An antibody Fv against an acidic face of acyl carrier protein

A surface made largely of acidic loops poses a chemical problem: its carboxylates are well served by water, and a binder that covers them must replace that hydration while also fitting the nonpolar groups between them. The target here, acyl carrier protein from Bacillota, presented such a surface.

Target sequence: MDLIFNKLKKILAEVIYADPEDITPETELAPDWGIDAISTAKLIIECENHFKITIHDEDVHTFKTLKNLADYIEEKKSVD

Starting antibody: VH: EVQLQQSGAELVKPGASVKLSCTASGFTSTNFFIHWVKQRPEKGLEWIGRINLSSGRTKYDPKFQDKATITADTSSNTAYLQLSSLTSEDTAVYYCAGGKFNIRFYWGQGTTLTVSS VL: DIQMTQSPASLSASVGETVTITCRASGNIGIALAWYQQKQGKSPQLLVYNAFVLADGVPSRFSGSGSGTQYSLKINSLQPEDFGSYYCQHYSYSSTTFGGGTKLEIK

The predicted pose of the binder on its target:
């Protein structure tokens, strides 16, 4: 979890031009917080490449927070 | 709807300190940032710094590092800007602005600070 | 540090005209740019963020464009209520700067 979260924090900060220190597990992944469709797609692609997993398109809308995404990645890595 | 309400106008003497406030309401997220911006008459906007209302962590423009202190009371969703060792150069309108990270979606009405002997 | 050079400093135009305001960044800032409108005696209001995205409630006659170091705000079919000052802003986790502003006057 700490390793996955630390990497996700860096990826998200880069994608949305944010301070990594302000990103927490509760950080929302929603368009009304400046995370548009292009930023979301970039985040997903970088996660697939770094973690060597497949993120299904139908699952993307379930990622409400960064913690949700981290948990999803943790689960996928234990299977793949 | 999100609203930012700032404290009233201040008239203070040189050398004093002042503490301005900005209260946020109407938002539903714990990740809300309050930014402080200075605007002197007929001058542009100058970013002072910001605070994360959830964590209390701050960042400042280096130009304001020794002039300004930004704090928050998370229980009341209020951010404060304290300005020290006031001079006539501190006479300005001070705005707070709220939004996620460094994006400012909502602005307060501004607080006029006049530093006069 | 990134510096923002905004032009023109002032601009006069008639109702119905199309105007363009530009900002140049001293280095590549990607999409990390916003545009604000400030009417006389009022607080600034967000118009555009992430270079291209209109903020809620902003009329579609406003549009943002650009990438890298060159950015523009375009106002089609200028209206009387568009009178005021316009500012660009670069934001990142390590720096935040405003452009010098553009005063838009309606003839």
């Amino acid at each position: 979890m700490d390793l996955i979260f630390n990497k996700l924090k860096k990826i998200l900060a880069e994608v949305i031009y944010a301070d990594p220190e302000d990103i927490t597990p509760e950080t929302e992944l929603a368009p009304d917080w400046g995370i548009d469709a292009i930023s979301t797609a970039k985040l997903i692609i970088e996660c697939e490449n770094h973690f060597k997993i497949t993120i299904h398109d139908e699952d993307v809308h379930t990622f409400k927070t960064l913690k949700n995404l981290a948990d999803y990645i943790e689960e996928k890595k234990s299977v793949d | 709807e999100v609203q930012l309400q700032q404290s009233g106008a201040e008239l203070v003497k040189p050398g004093a300190s002042v503490k301005l406030s900005c209260t946020a309401s109407g938002f539903t997220s714990t990740n809300f940032f309050i930014h402080w911006v200075k605007q002197r008459p007929e001058k542009g906007l100058e970013w002072i710094g910001r605070i994360n209302l959830s964590s209390g962590r701050t960042k400042y423009d280096p130009k304001f590092q020794d002039k300004a202190t930004i704090t928050a009371d998370t229980s009341s969703n209020t951010a404060y800007l304290q300005l020290s060792s006031l001079t006539s150069e501190d006479t300005a309108v001070y705005y707070c602005a709220g939004g996620k990270f460094n994006i400012r979606f909502y602005w307060g009405q501004g607080t006029t600070l006049t530093v006069s002997s | 540090d990134i510096q923002m050079t905004q032009s023109p400093a002032s601009l006069s135009a008639s109702v119905g005209e199309t105007v363009t305001i530009t900002c140049r960044a001293s280095g590549n800032i990607g999409i990390a740019l916003a545009w604000y409108q400030q009417k006389q005696g009022k607080s600034p209001q967000l118009l555009v963020y992430n270079a291209f995205v209109l903020a809620d409630g902003v009329p579609s006659r406003f549009s943002g464009s650009g990438s890298g170091t060159q950015y523009s705000l375009k106002i089609n079919s200028l209206q009387p209520e568009d009178f005021g000052s316009y500012y660009c802003q670069h934001y990142s986790y390590s720096s935040t700067t405003f452009g010098g502003g553009t005063k838009l006057e309606i003839k």

Residues are numbered sequentially along each chain. Antibody residues are marked heavy or light, and all others belong to the target. Every structure and every change in binding came from a computer model's assessment of the interface, with nothing measured.

In the starting design, heavy Arg50, Arg57 and Lys59 faced the acidic group of Asp19, Glu21 and Asp22. Heavy Phe101 lay against Ile16, Ala18 and Ile23, heavy Lys100 against Trp33, and light Ile31 and Ala32 against Tyr17.

Light V53I came out ahead in the prediction and became the running best. In CDR-L2, valine had only grazed Asp36, whereas isoleucine packed against it, probably because one extra carbon closed a small gap. Heavy Arg57 also gained a salt bridge to Asp19.

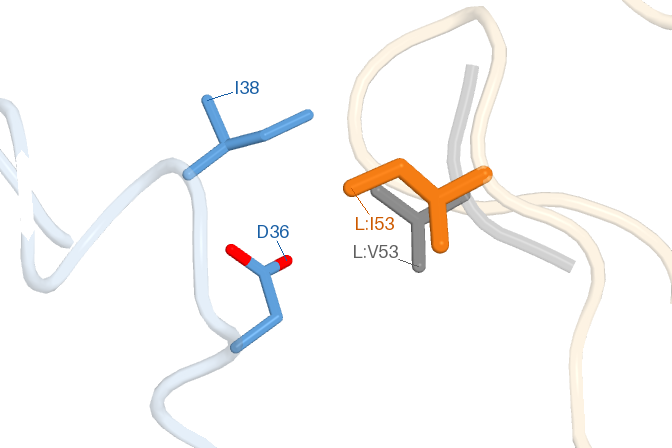
Light V53I near Asp36 and Ile38, with the old binder laid onto the new pose, the old side chain gray, the new orange and target residues blue. Each close-up shows one of several predicted models, with close polar atoms joined by dashes; a bond that most other predictions lack is treated as absent in the text.

Heavy R57Y was predicted to bind far worse. The CDR-H2 arginine had formed salt bridges with Asp19, Glu21 and Asp22, and with tyrosine the model found no reliable pose. A neutral phenol presumably could not replace a positive charge among three carboxylates.

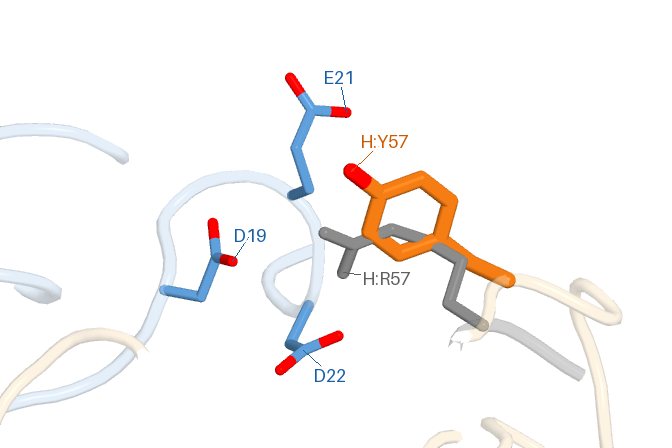
Heavy R57Y with Asp19, Glu21 and Asp22.

Light Y49F left the prediction about level and was not kept. This framework tyrosine had no consistent contact with the target. Phenylalanine packed on Gly34, and heavy Asn102 gained a hydrogen bond to the Tyr17 backbone, but these contacts brought no evident benefit.

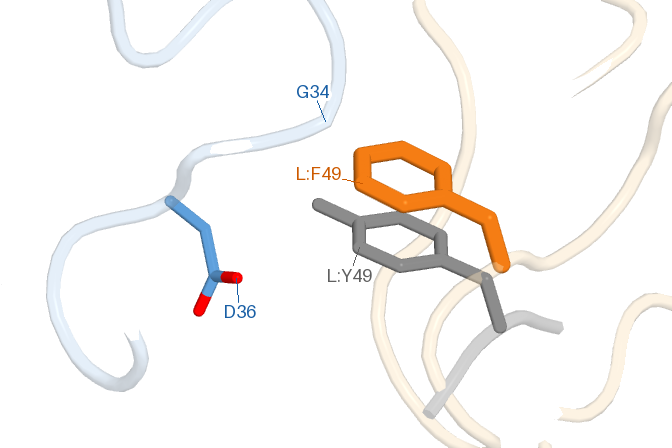
Light Y49F with Gly34 and Asp36.

With heavy F101G, the design came out behind in the prediction. The CDR-H3 ring had spanned Ile16, Ala18, Asp22, Ile23 and Thr27, and without it the complex could not be placed with confidence. Glycine probably left this partly nonpolar patch uncovered.

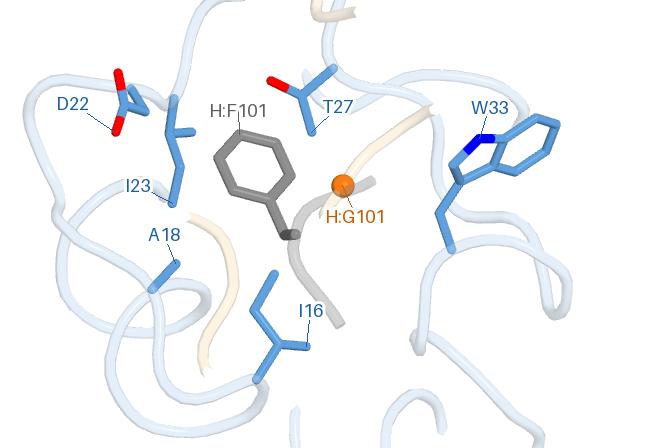
Heavy F101G with Ile16, Ala18, Asp22, Ile23, Thr27 and Trp33.

Heavy F101T was also predicted to bind worse. Threonine kept only Ile16 of the ring's partners and added Gly34. The pose shifted, bringing heavy Val2, Leu4 and Phe27 onto Trp33 while light-chain contacts with Tyr17, Asp36 and Ile38 were lost. The ring apparently helped to set the whole orientation.

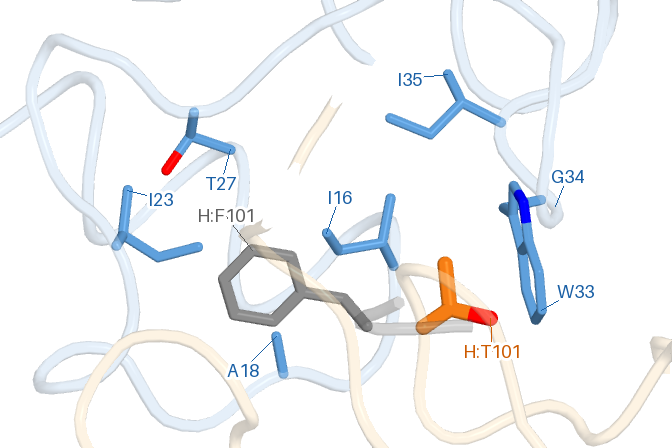
Heavy F101T with Ile16, Ala18, Ile23, Thr27 and Trp33 to Ile35.

Heavy F101V likewise fell behind in the prediction, and its pose was uncertain. Valine is nonpolar but short, which suggested that covering the patch took size as well as hydrophobic character.

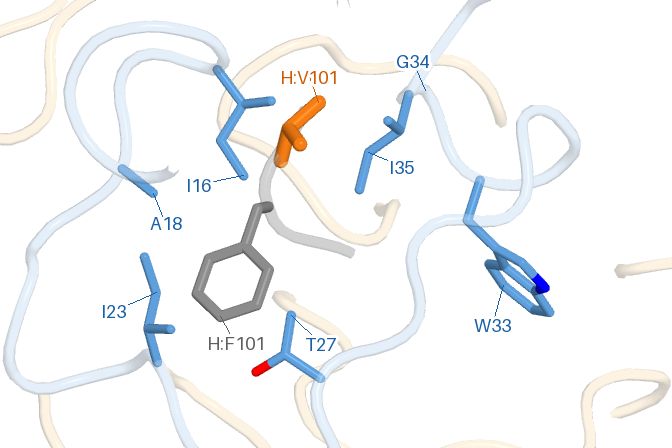
Heavy F101V with Ile16, Ala18, Ile23, Thr27 and Trp33 to Ile35.

Heavy N102Q was predicted to bind about as well as the running best, which stayed unchanged. This CDR-H3 asparagine had no stable partner, and the longer amide merely brushed Ile16.

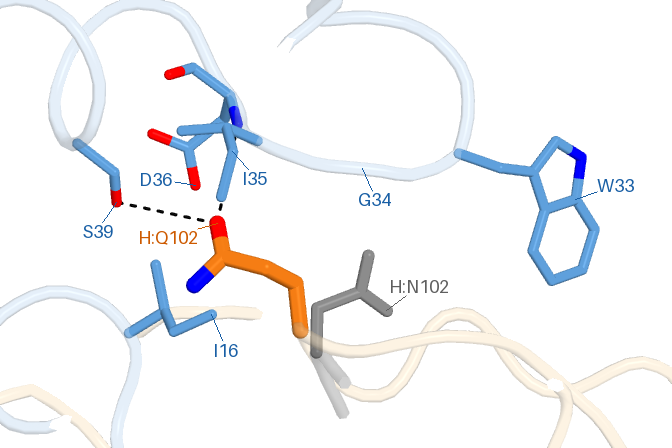
Heavy N102Q with Ile16, Trp33 to Asp36, and Ser39.

Light I53P and light S94N together came out behind in the prediction. Light Ile53 had packed on Asp36, while light Ser94 in CDR-L3 had made no regular contact. Proline may have sacrificed that packing or bent the loop, but no dependable pose emerged and the two effects could not be separated.

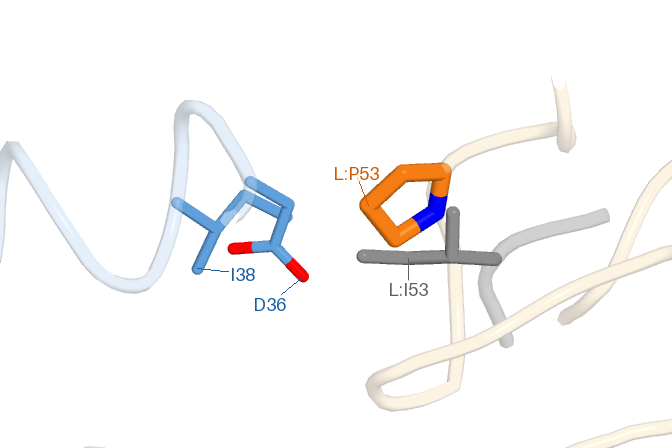
Light I53P with Asp36 and Ile38.

For heavy N31G, predicted binding was worse. The CDR-H1 asparagine had only skimmed Asp22, Thr24 and Thr27, and the glycine design had no trustworthy pose. Such faint contacts hardly explained the loss, although glycine may have loosened the loop.

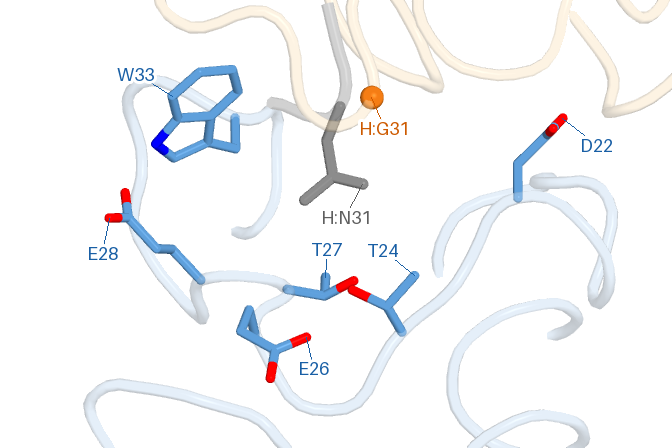
Heavy N31G with Asp22, Thr24, Glu26 to Glu28, and Trp33.

Heavy N102H came out behind in the prediction, without a well-defined pose. Asparagine had no steady contact to lose. Since glutamine had been tolerated, the rigid imidazole may have fitted less easily than an amide.

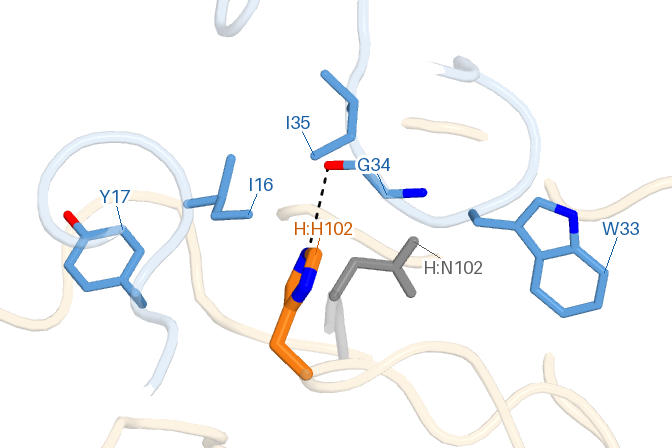
Heavy N102H with Ile16, Tyr17 and Trp33 to Ile35.

Light A32L was predicted to bind worse. The CDR-L1 alanine had packed on Tyr17, and with leucine the model settled on no clear arrangement. A methyl group was probably all that fitted beside the ring.

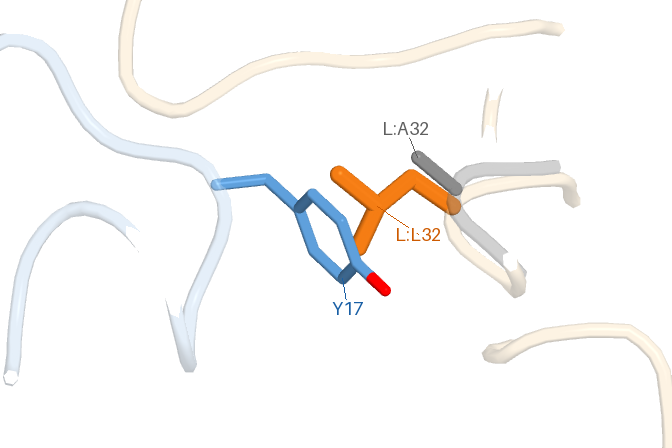
Light A32L with Tyr17, the variant laid onto the earlier design's pose.

Heavy S29K with heavy K100P came out ahead in the prediction, and both joined light V53I in the running best. In CDR-H1, serine had lacked a steady partner, whereas heavy Lys29 packed on Glu28 and Trp33 and formed salt bridges with Glu28 and Asp32. In CDR-H3, proline gave up the old lysine's salt bridge to Glu28 but still lay against Trp33. Heavy Asn102 also bonded to the Tyr17 backbone. The relocated charge may have served the acids better, and proline may have steadied the loop, but neither mutation was tested alone.

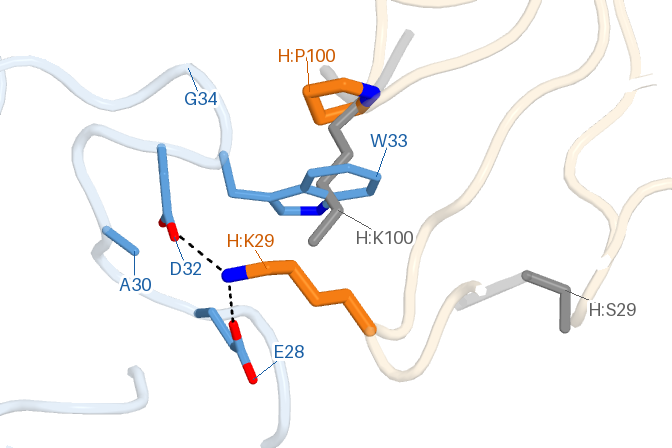
Heavy K100P and S29K with Glu28, Ala30 and Asp32 to Gly34.

Heavy F101Q fell far behind in the prediction. Glutamine retained only Ile16 of the ring's contacts, and heavy Phe105 lost its packing on Trp33. A flexible polar chain seemed no substitute for a broad nonpolar face.

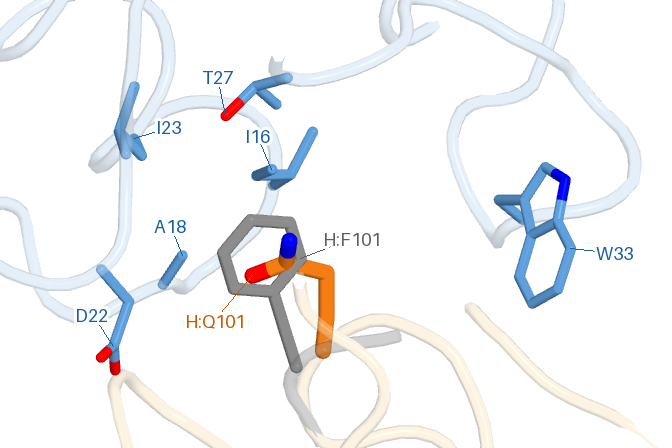
Heavy F101Q with Ile16, Ala18, Asp22, Ile23, Thr27 and Trp33.

The pair heavy F32Y and heavy K59R was predicted to bind far worse. In CDR-H2, arginine formed a salt bridge with Asp19, which lysine had only grazed in the running best, and light Ile53 gained packing on Ile38. In CDR-H1, however, tyrosine lost the phenylalanine's contact with Trp33. Heavy Phe105 also left Trp33, heavy Ile103 left Gly34, and light Ile31 lost its backbone hydrogen bond to Tyr17. The added hydroxyl may have disturbed the packing, though arginine could not be excluded as the cause.

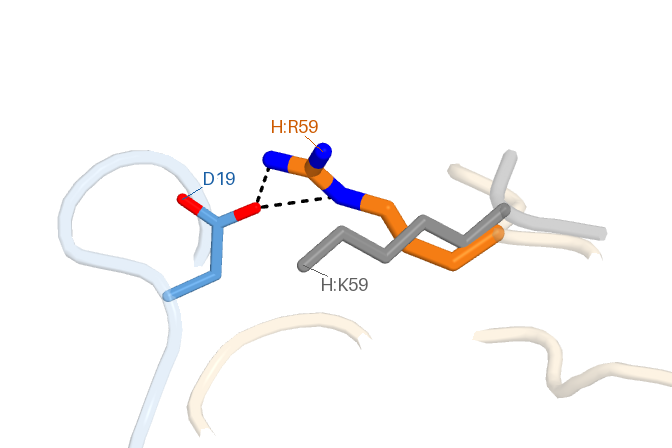
Heavy K59R with Asp19.

Heavy N31S was predicted to bind better and entered the running best. Asparagine had by then been hydrogen bonding to Thr27. Serine instead bonded to Glu28 and Trp33 through both side chain and backbone, while heavy Thr30 gained hydrogen bonds to Glu28 and heavy Tyr106 packed on Trp33. The short side chain probably let the loop sit closer while supplying a hydroxyl that glycine had lacked.

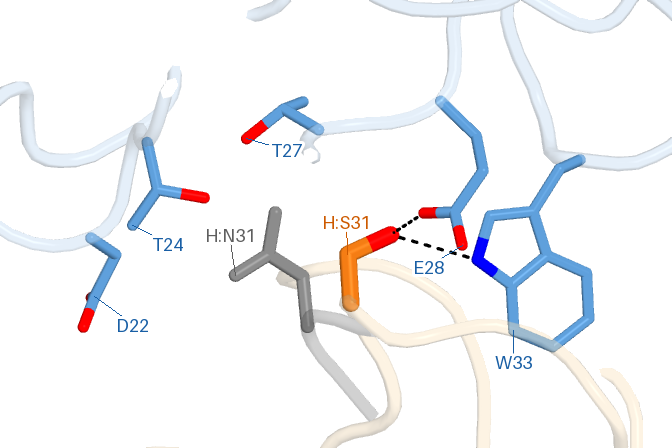
Heavy N31S with Asp22, Thr24, Thr27, Glu28 and Trp33.

Heavy S31N combined with light Y93Q came out behind in the prediction. Asparagine returned to Thr27, and the bonds from heavy Ser31 and Thr30 to Glu28 disappeared, as did the serine's bonds to Trp33, although heavy Lys29 regained its Glu28 salt bridge. In CDR-L3, glutamine kept neither the tyrosine's packing on Ala18 and Asp19 nor its backbone bond to Tyr17. Undoing the serine mutation could itself account for a loss, so the cost of light Y93Q remained uncertain.

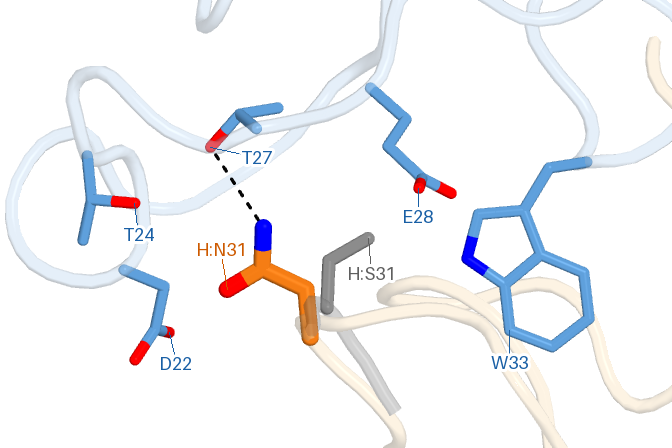
Heavy S31N with Asp22, Thr24, Thr27, Glu28 and Trp33.

With heavy P100L, predicted binding was far worse. Leucine touched Gly34 and Ile35 as well as proline's partner Trp33, but heavy Lys29 lost its salt bridge to Asp32 and heavy Thr30 lost hydrogen bonds to Glu26 and Glu28. Branched bulk, or the loss of proline's rigidity, may have displaced CDR-H1 at a cost exceeding the added packing.

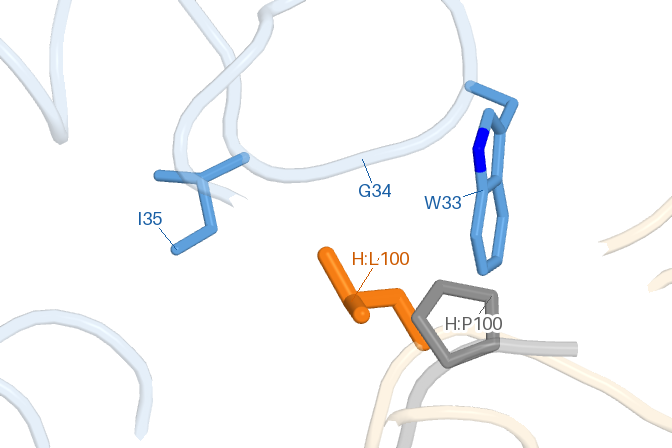
Heavy P100L with Trp33, Gly34 and Ile35.

The best design overall carried light V53I and heavy S29K, N31S and K100P. It came out far ahead of the start in the prediction, with moderate confidence in its modelled interface.

Final antibody: VH: EVQLQQSGAELVKPGASVKLSCTASGFTKTSFFIHWVKQRPEKGLEWIGRINLSSGRTKYDPKFQDKATITADTSSNTAYLQLSSLTSEDTAVYYCAGGPFNIRFYWGQGTTLTVSS VL: DIQMTQSPASLSASVGETVTITCRASGNIGIALAWYQQKQGKSPQLLVYNAFILADGVPSRFSGSGSGTQYSLKINSLQPEDFGSYYCQHYSYSSTTFGGGTKLEIK

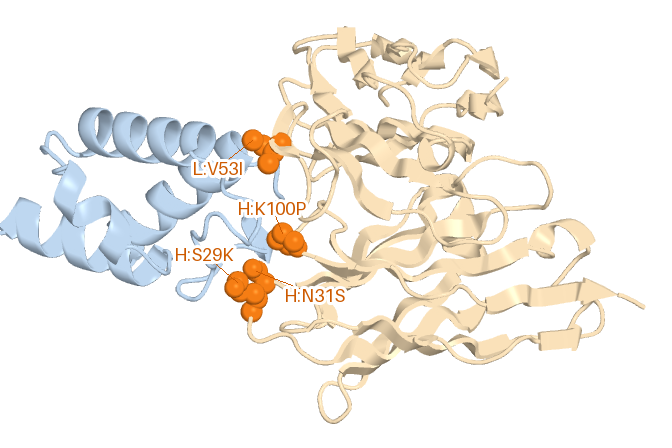
The final complex, with the target pale blue, the binder pale orange and side chains that differ from the start as orange spheres.

The predictions favored positive charge over the Asp19, Glu21 and Asp22 cluster, especially arginine at heavy 57, accompanied by heavy Arg50 and Lys59. Beside it, the patch around Ile16, Ala18 and Ile23 called for a large nonpolar ring at heavy 101, where every smaller or more polar replacement fell behind. Around Glu28, Asp32 and Trp33, they favored a small hydroxyl side chain at heavy 31 and the pairing of heavy Lys29 with Pro100, with heavy Phe32, Phe105 and Tyr106 packing on the tryptophan. On the light chain, alanine at 32 suited Tyr17, with Tyr93 nearby, and isoleucine at 53 suited Asp36.

The predictions argued against tyrosine at heavy 57, glycine at heavy 31, histidine at heavy 102, and leucine at heavy 100 or light 32. An extra salt bridge or more packing at one position was no assurance of better predicted binding when it came with the loss of contacts elsewhere.